# Fitting a nanobody to a family 43 glycosylhydrolase

An arginine on a β-strand, next to an Asp-Gly-Gly loop, was the landmark of this site on a family 43 glycosylhydrolase from Alteromonadales. The binder was a 116-residue nanobody. Every structure here, and every gain, loss or tie, was computed rather than measured.

Target sequence: MPVVKMVMAKVIEAPAIVYRDGYYYLFVSVGSCCRGVDSTYTIRFGRATQITGPYLDQNGVNMMNDGGSILDAGNTVWIGPSGQDLFGTGNIVRHAYDANDNGTPKLLISDLNWQNGWPKY

Starting nanobody: EVQLVESGGGLVQAGGSLRLSCAASGSISRIVKIGWYRQAPGKQRVVVASIVDNGDISYSNSVKGRFTISRDNAKNTVYLQMNSLKPEDTAVYYCWLLDFYVNSYWGQGTQVTVSS

A model of the two together, with the target as the first chain:
Amino acid sequence: MPVVKMVMAKVIEAPAIVYRDGYYYLFVSVGSCCRGVDSTYTIRFGRATQITGPYLDQNGVNMMNDGGSILDAGNTVWIGPSGQDLFGTGNIVRHAYDANDNGTPKLLISDLNWQNGWPKY
Amino acid sequence: EVQLVESGGGLVQAGGSLRLSCAASGSISRIVKIGWYRQAPGKQRVVVASIVDNGDISYSNSVKGRFTISRDNAKNTVYLQMNSLKPEDTAVYYCWLLDFYVNSYWGQGTQVTVSS
């Protein structure tokens, strides 16, 4: 039985920008396919001194040039976090697929903490 | 191209232990997440344990406290130490890897059978 092609084009979507302490922070969802528990989405980020960029990750790598730090790659319960937006700089909202409920998408809200000028859960 | 090869599966009595290994080979890019899924007969494949590049480790509630995921970066190998095994742990266990460029790779699976 031939396997259906599972490889999808890389997708970068759901940009959200917040300003904090002299920097614009860009958050994006990056994935290639699939809803539910097979989702490959992660939430990545970088920052810039100008809203138009360049946006650099924690290692100084441009997000347009293989950069992007990982904020959320999911866990055993919440798969494929994506579609994020921020409420101020203190909270992040996103969707993820519930591994304990047949991959049903759920809305999640978490505190967003900041360490040394970078976001962290 | 990355290849994932699982080993360490087999038949074990309830209460016993097994250690699964997953060796990654080929042109391995920056790893974002690596972990273990399992699929019991007639059930959907579910995540068991994972390690994210940022250091986060996660376990499903059914295995927390009994299973331990670990990683040997020098050998590009991830392990799943399974203790206090129960018949409910009977499944095919798959290694899974997601790289920075959103390529995902699956192993062929290794059978774990826990008898009472």

Numbering is sequential along each chain, with no antibody scheme. Each mutant was built on and compared with the current lead, initially the starting nanobody.

## The CDR3 flanks and the CDR2 edge

The predicted effect of Y59I+L98P on binding was severely detrimental. The backbone of Y59 in CDR2 had hydrogen-bonded to target T76, while L98 in CDR3 rested on target T40. The mutant could not be placed reliably. Proline may have distorted the base of CDR3, but its effect was not isolated.

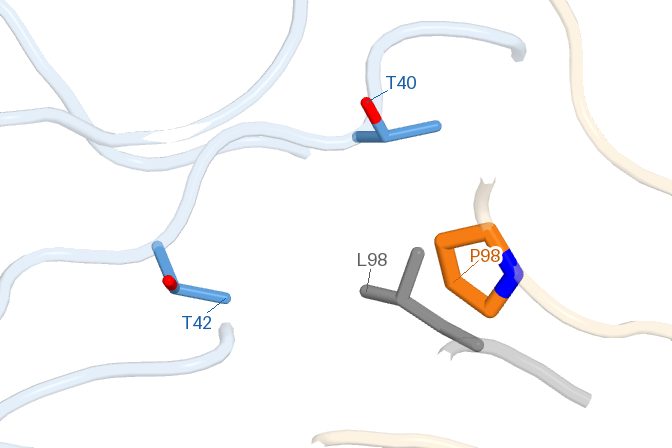
L98P is shown near target T40 and T42, with the old side chain gray, the new one orange and target residues blue. Only one of the repeated predictions is pictured each time, with dashes for its possible hydrogen bonds; some don't hold up in repeat predictions, and the text doesn't count them.

D99Q+S104Y greatly weakened modelled binding. Both CDR3 positions had only grazed the target, D99 at R44 and S104 at T40. No trustworthy complex emerged, and those faint contacts did not explain the loss.

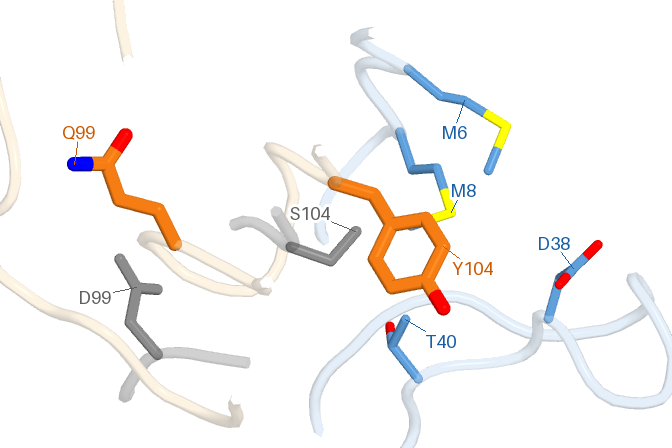
D99Q+S104Y is shown with target M6, M8, D38 and T40.

The next mutant, V32K+S58R, was predicted to bind far more weakly than the current lead, with no settled arrangement. V32 in CDR1 had lain against target I70, and S58 in CDR2 against target N75 and T76, hydrogen-bonding to the latter. Long, charged side chains plausibly fitted poorly in such close quarters.

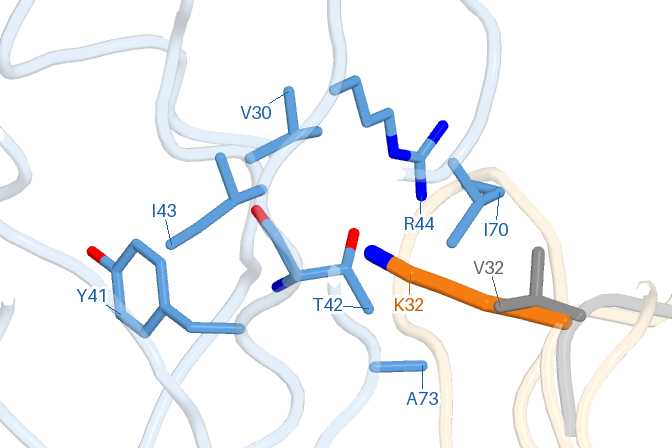
V32K is overlaid on the earlier pose near target T42, R44 and I70.

For S58R alone, expected affinity was badly compromised, and placement was again uncertain. This substitution was therefore sufficient for a large loss, probably because arginine could not reproduce serine's short hydrogen bonds to the backbone and side chain of target T76.

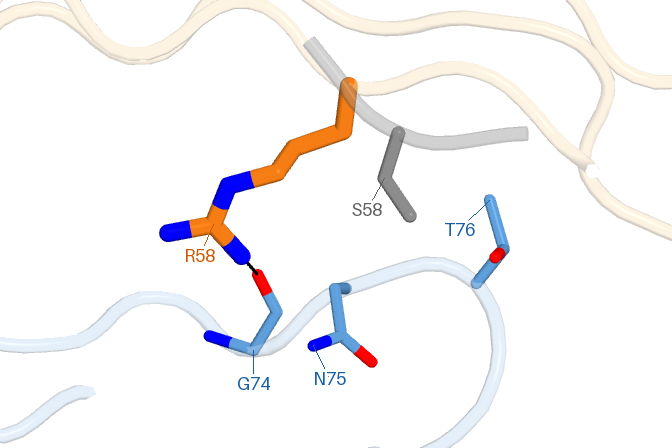
S58R is shown beside target G74, N75 and T76.

What Y59N produced was essentially unaltered predicted binding, and it was not kept. Asparagine made the same backbone hydrogen bond to target T76 as tyrosine, suggesting that the ring contributed little.

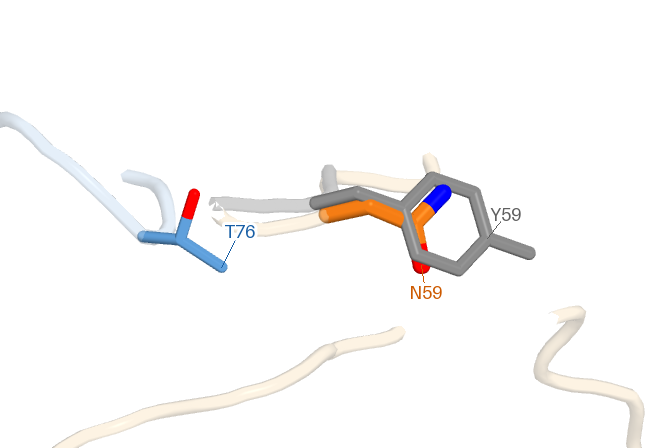
Y59N is shown beside target T76.

## CDR3 at the arginine, and the neighboring hydrophobic patch

Consider F100P, which sharply worsened computed binding. F100 had covered target R44, D66 and G67 and bonded to R44 through its backbone. Proline has no aromatic face and restricts the backbone, either of which could explain why no reliable pose remained.

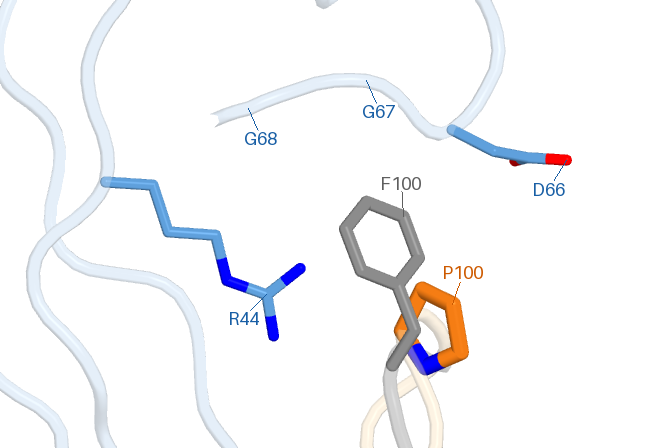
F100P is shown with target R44, D66, G67 and G68.

The modelled effect of N54M+F100K was strongly detrimental, leaving the binding geometry unresolved. N54 in CDR2 had merely brushed target I70 and L71. The likelier culprit was lysine, which replaced a ring with a positive charge beside target R44, although the pair could not prove that.

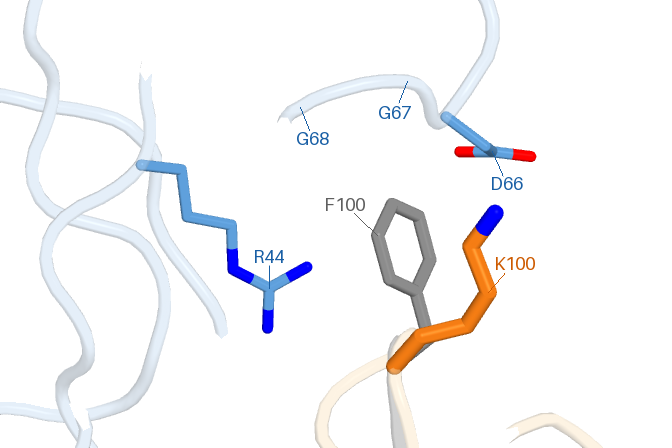
F100K is shown with target R44, D66, G67 and G68.

V32I+V52A weakened predicted binding and gave no dependable complex. The valines had made nonpolar contacts with target I70 and A73, respectively. Adding a carbon to one and trimming the other may have spoiled that fit.

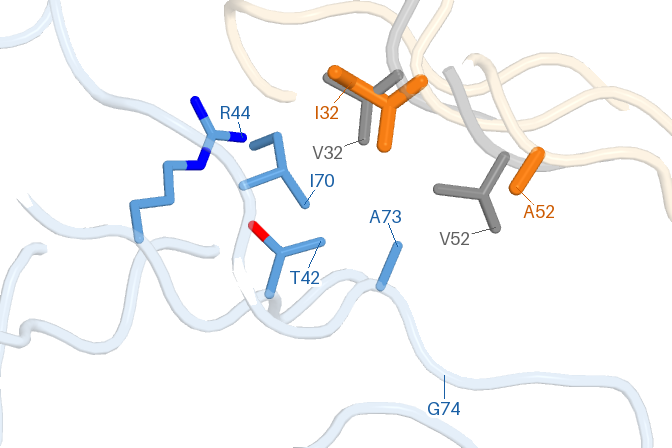
V32I+V52A is shown near target I70, A73 and G74.

With F100W+V102D, the nanobody was expected to bind more strongly than the current lead, and it took over. Tryptophan kept phenylalanine's contacts, reached target G68 and I70, and hydrogen-bonded to the target D66 backbone, as its indole NH allows. Aspartate stayed against target K10 and G31, as valine had, and added side-chain hydrogen bonds to target S32 and T40.

Elsewhere, binder R30 and N54 gained bonds to the target backbone at G68 and I70, respectively. V52 also met target I70, while S58 lost its packing against target T76. Neither substitution could be credited alone.

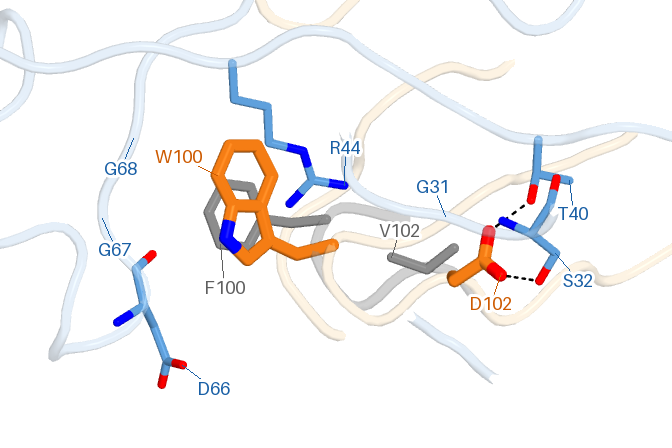
F100W+V102D is shown with target S32, T40, R44 and D66.

For N54D+D102K, computed affinity was heavily compromised, with no credible placement. N54 had bonded to the target I70 backbone, and D102 to target S32 and T40. Aspartate lacks asparagine's hydrogen-bond donor, and lysine brought positive charge toward target K10 and R44, so either could have hurt.

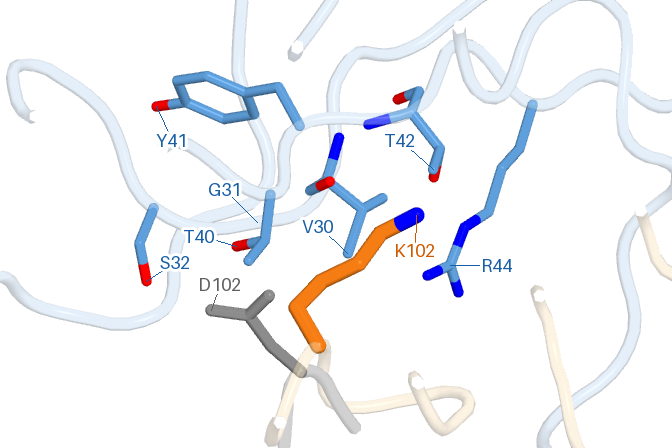
D102K is overlaid on the earlier pose near target S32, T40 and R44.

## Along the target's I70 to T76 stretch

What V32L+S58A produced was much weaker modelled binding. Leucine retained target I70 and also reached T42. Alanine, lacking serine's hydroxyl, lost the hydrogen bonds to target T76 and hardly met N75. The neighboring Y59 backbone also let go of T76, suggesting that this edge had loosened.

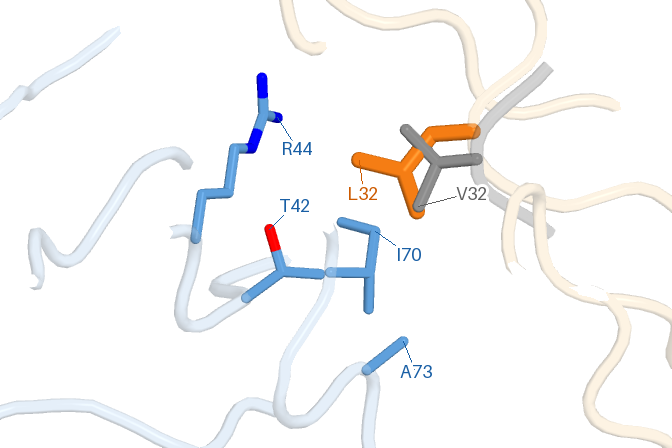
V32L is shown with target T42, R44, I70 and A73.

Now take S50Q+D53E, which improved predicted binding and became the current lead. S50 had made no steady contact, whereas the longer glutamine bonded to the target G74 backbone and lay against N75. Position 53 only skimmed target I70 before and after, and binder V32 and V52 lost their packing on that residue. Glutamine's reach seemed the likelier benefit, but it was not tested alone.

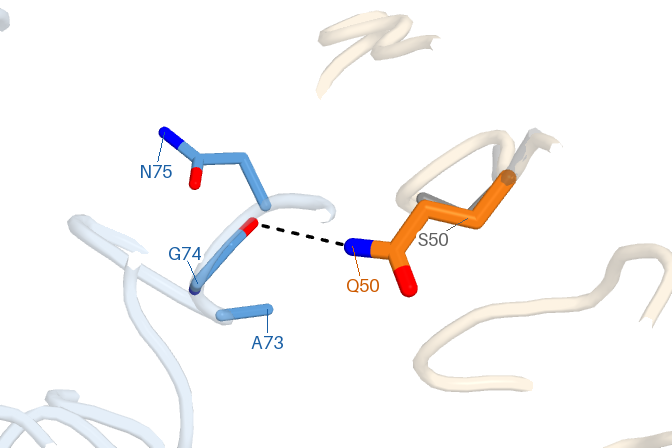
S50Q is shown beside target A73, G74 and N75.

## Around the target's D66 to G68 loop

The computed effect of W100F was roughly neutral, so tryptophan stayed. Phenylalanine held on to target R44 but gave up I70 and exchanged the hydrogen bond to D66 for packing. The pose shifted, with binder V32 replacing N54 against target I70, which may have compensated.

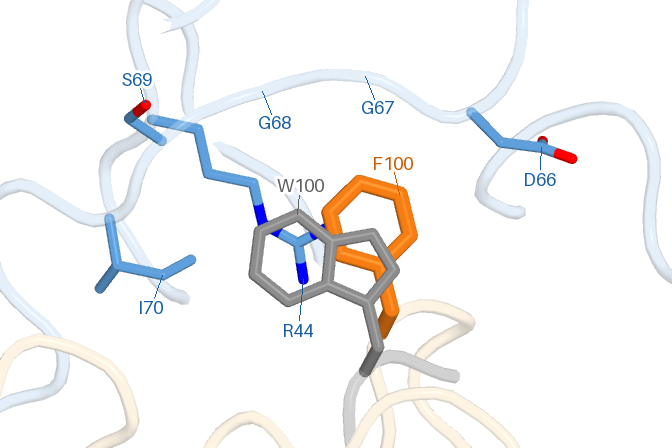
W100F is shown with target R44, D66, G68 and I70.

R30S+S58K drastically weakened expected binding and left the pose in doubt. Serine was probably too short to replace the bond from R30 in CDR1 to the target G68 backbone. Lysine, like arginine earlier, put a long cation where S58 had nestled against target N75 and T76.

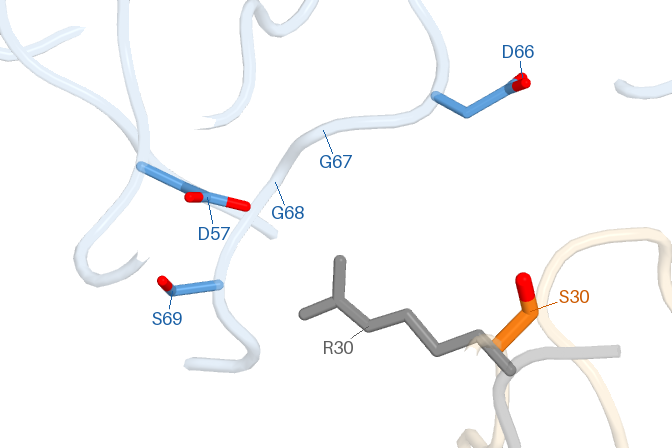
R30S is shown near target D66, G67 and G68.

The D56Q+W100Y mutant was predicted to bind more weakly than the current lead. Position 56 lost a marginal contact with target L71. Tyrosine kept target R44 but packed against D66 instead of G68 and I70, and its hydrogen bond went to the G67 backbone instead of D66. That altered fit may have outweighed new contacts from binder V32 to target I70 and from D102 to the target S32 backbone, though D56Q could also have contributed.

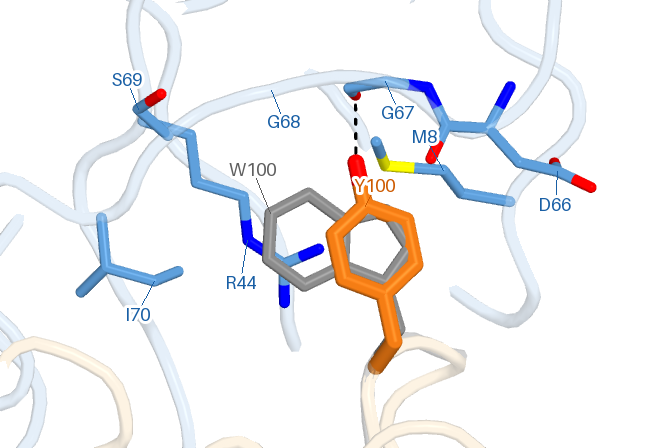
W100Y is shown with target R44, D66, G67 and I70.

## CDR3 against target K10, G31 and T40

Modelled affinity for E53T+D102E was compromised. Position 53 stayed at the fringe of target I70. Glutamate kept the hydrogen bond to target T40, packed more widely and formed a salt bridge with target R44, but lost the bond to S32. The contacts alone did not explain the decline, though burying a carboxylate can be costly.

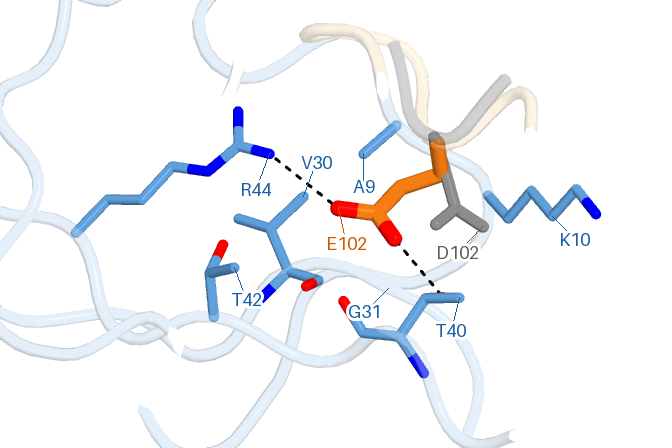
D102E is shown with target K10, V30, T40 and R44.

What L98A+Y101M produced was far weaker predicted binding. Alanine scarcely reached target T40, where leucine had packed. Methionine lost tyrosine's packing and hydrogen bond with target D66 and only grazed K10. New contacts from binder K33, W100 and D102 apparently could not make up the difference.

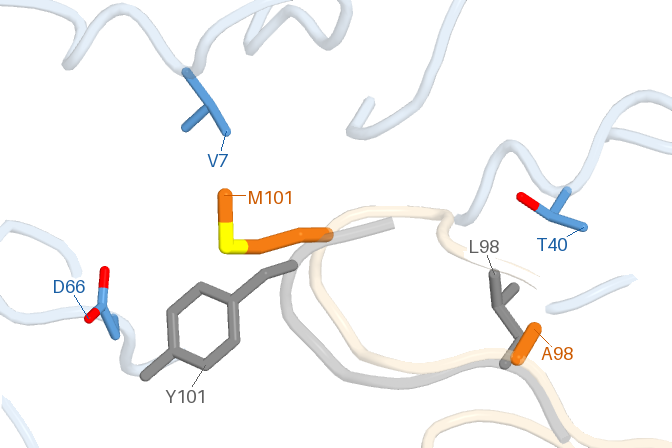
L98A+Y101M is shown with target V7, T40 and D66.

Consider Y59L+D102G, which improved computed binding and was carried forward. Leucine preserved the backbone bond to target T76. Glycine surrendered aspartate's packing on target G31 and its bonds to S32 and T40. Binder V32 and V52 regained target I70 as N54 left it, and Y101 reached target V7. Shedding a partly buried charge may have helped, but Y59L's share was unknown.

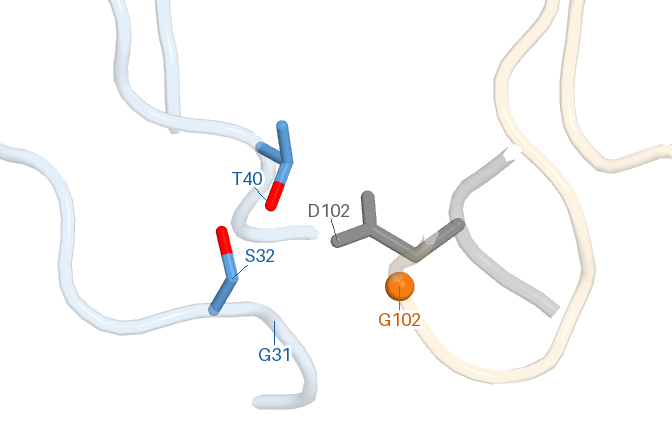
D102G is shown beside target G31, S32 and T40.

The predicted effect of G102V was favorable, making this mutant the current lead. Where glycine had made little contact, valine settled against target K10, G31 and S32, presumably filling space without burying a charge. Binder N54 replaced V52 against target I70, and Y101 left target V7 and M8.

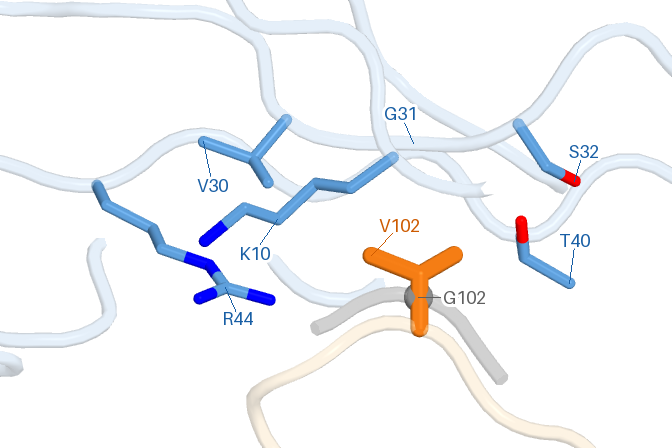
G102V is shown with target K10, G31, S32 and T40.

## The whole interface

That last mutant was the best overall, with far better predicted binding than the start and a confidently modelled interface. It carried S50Q+D53E+Y59L+F100W, with position 102 back at its original valine.

Final nanobody: EVQLVESGGGLVQAGGSLRLSCAASGSISRIVKIGWYRQAPGKQRVVVAQIVENGDISLSNSVKGRFTISRDNAKNTVYLQMNSLKPEDTAVYYCWLLDWYVNSYWGQGTQVTVSS

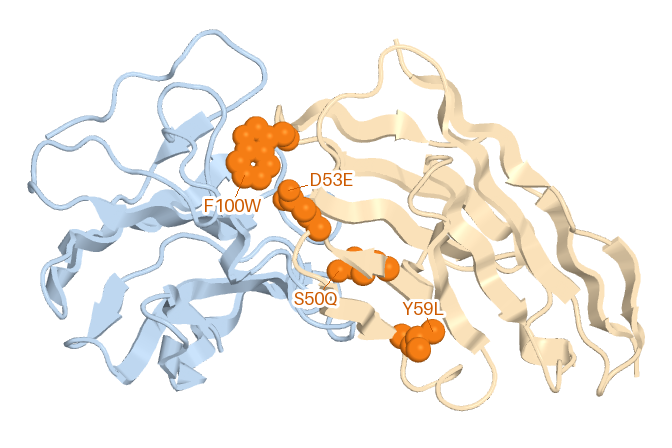
The final complex is shown with the target pale blue, the binder pale orange and side chains differing from the start as orange spheres.

In CDR3, the predictions favored tryptophan or phenylalanine at 100, over target R44 and the adjacent loop. They also favored a compact, nonpolar valine at 102 and, on evidence from paired substitutions, keeping L98 against target T40 and Y101 bonded to target D66.

In the other loops, the favored designs kept R30 reaching the target backbone, valines at 32 and 52 for target I70 and A73, and a small serine at 58 beside target N75. They added a longer polar side chain, glutamine, at 50. Position 59 bonded through its backbone and accepted different side chains.

The predictions argued most clearly against proline at 100 and arginine at 58. Less directly, they discouraged proline or alanine at 98 and lysine at 32, 58, 100 or 102.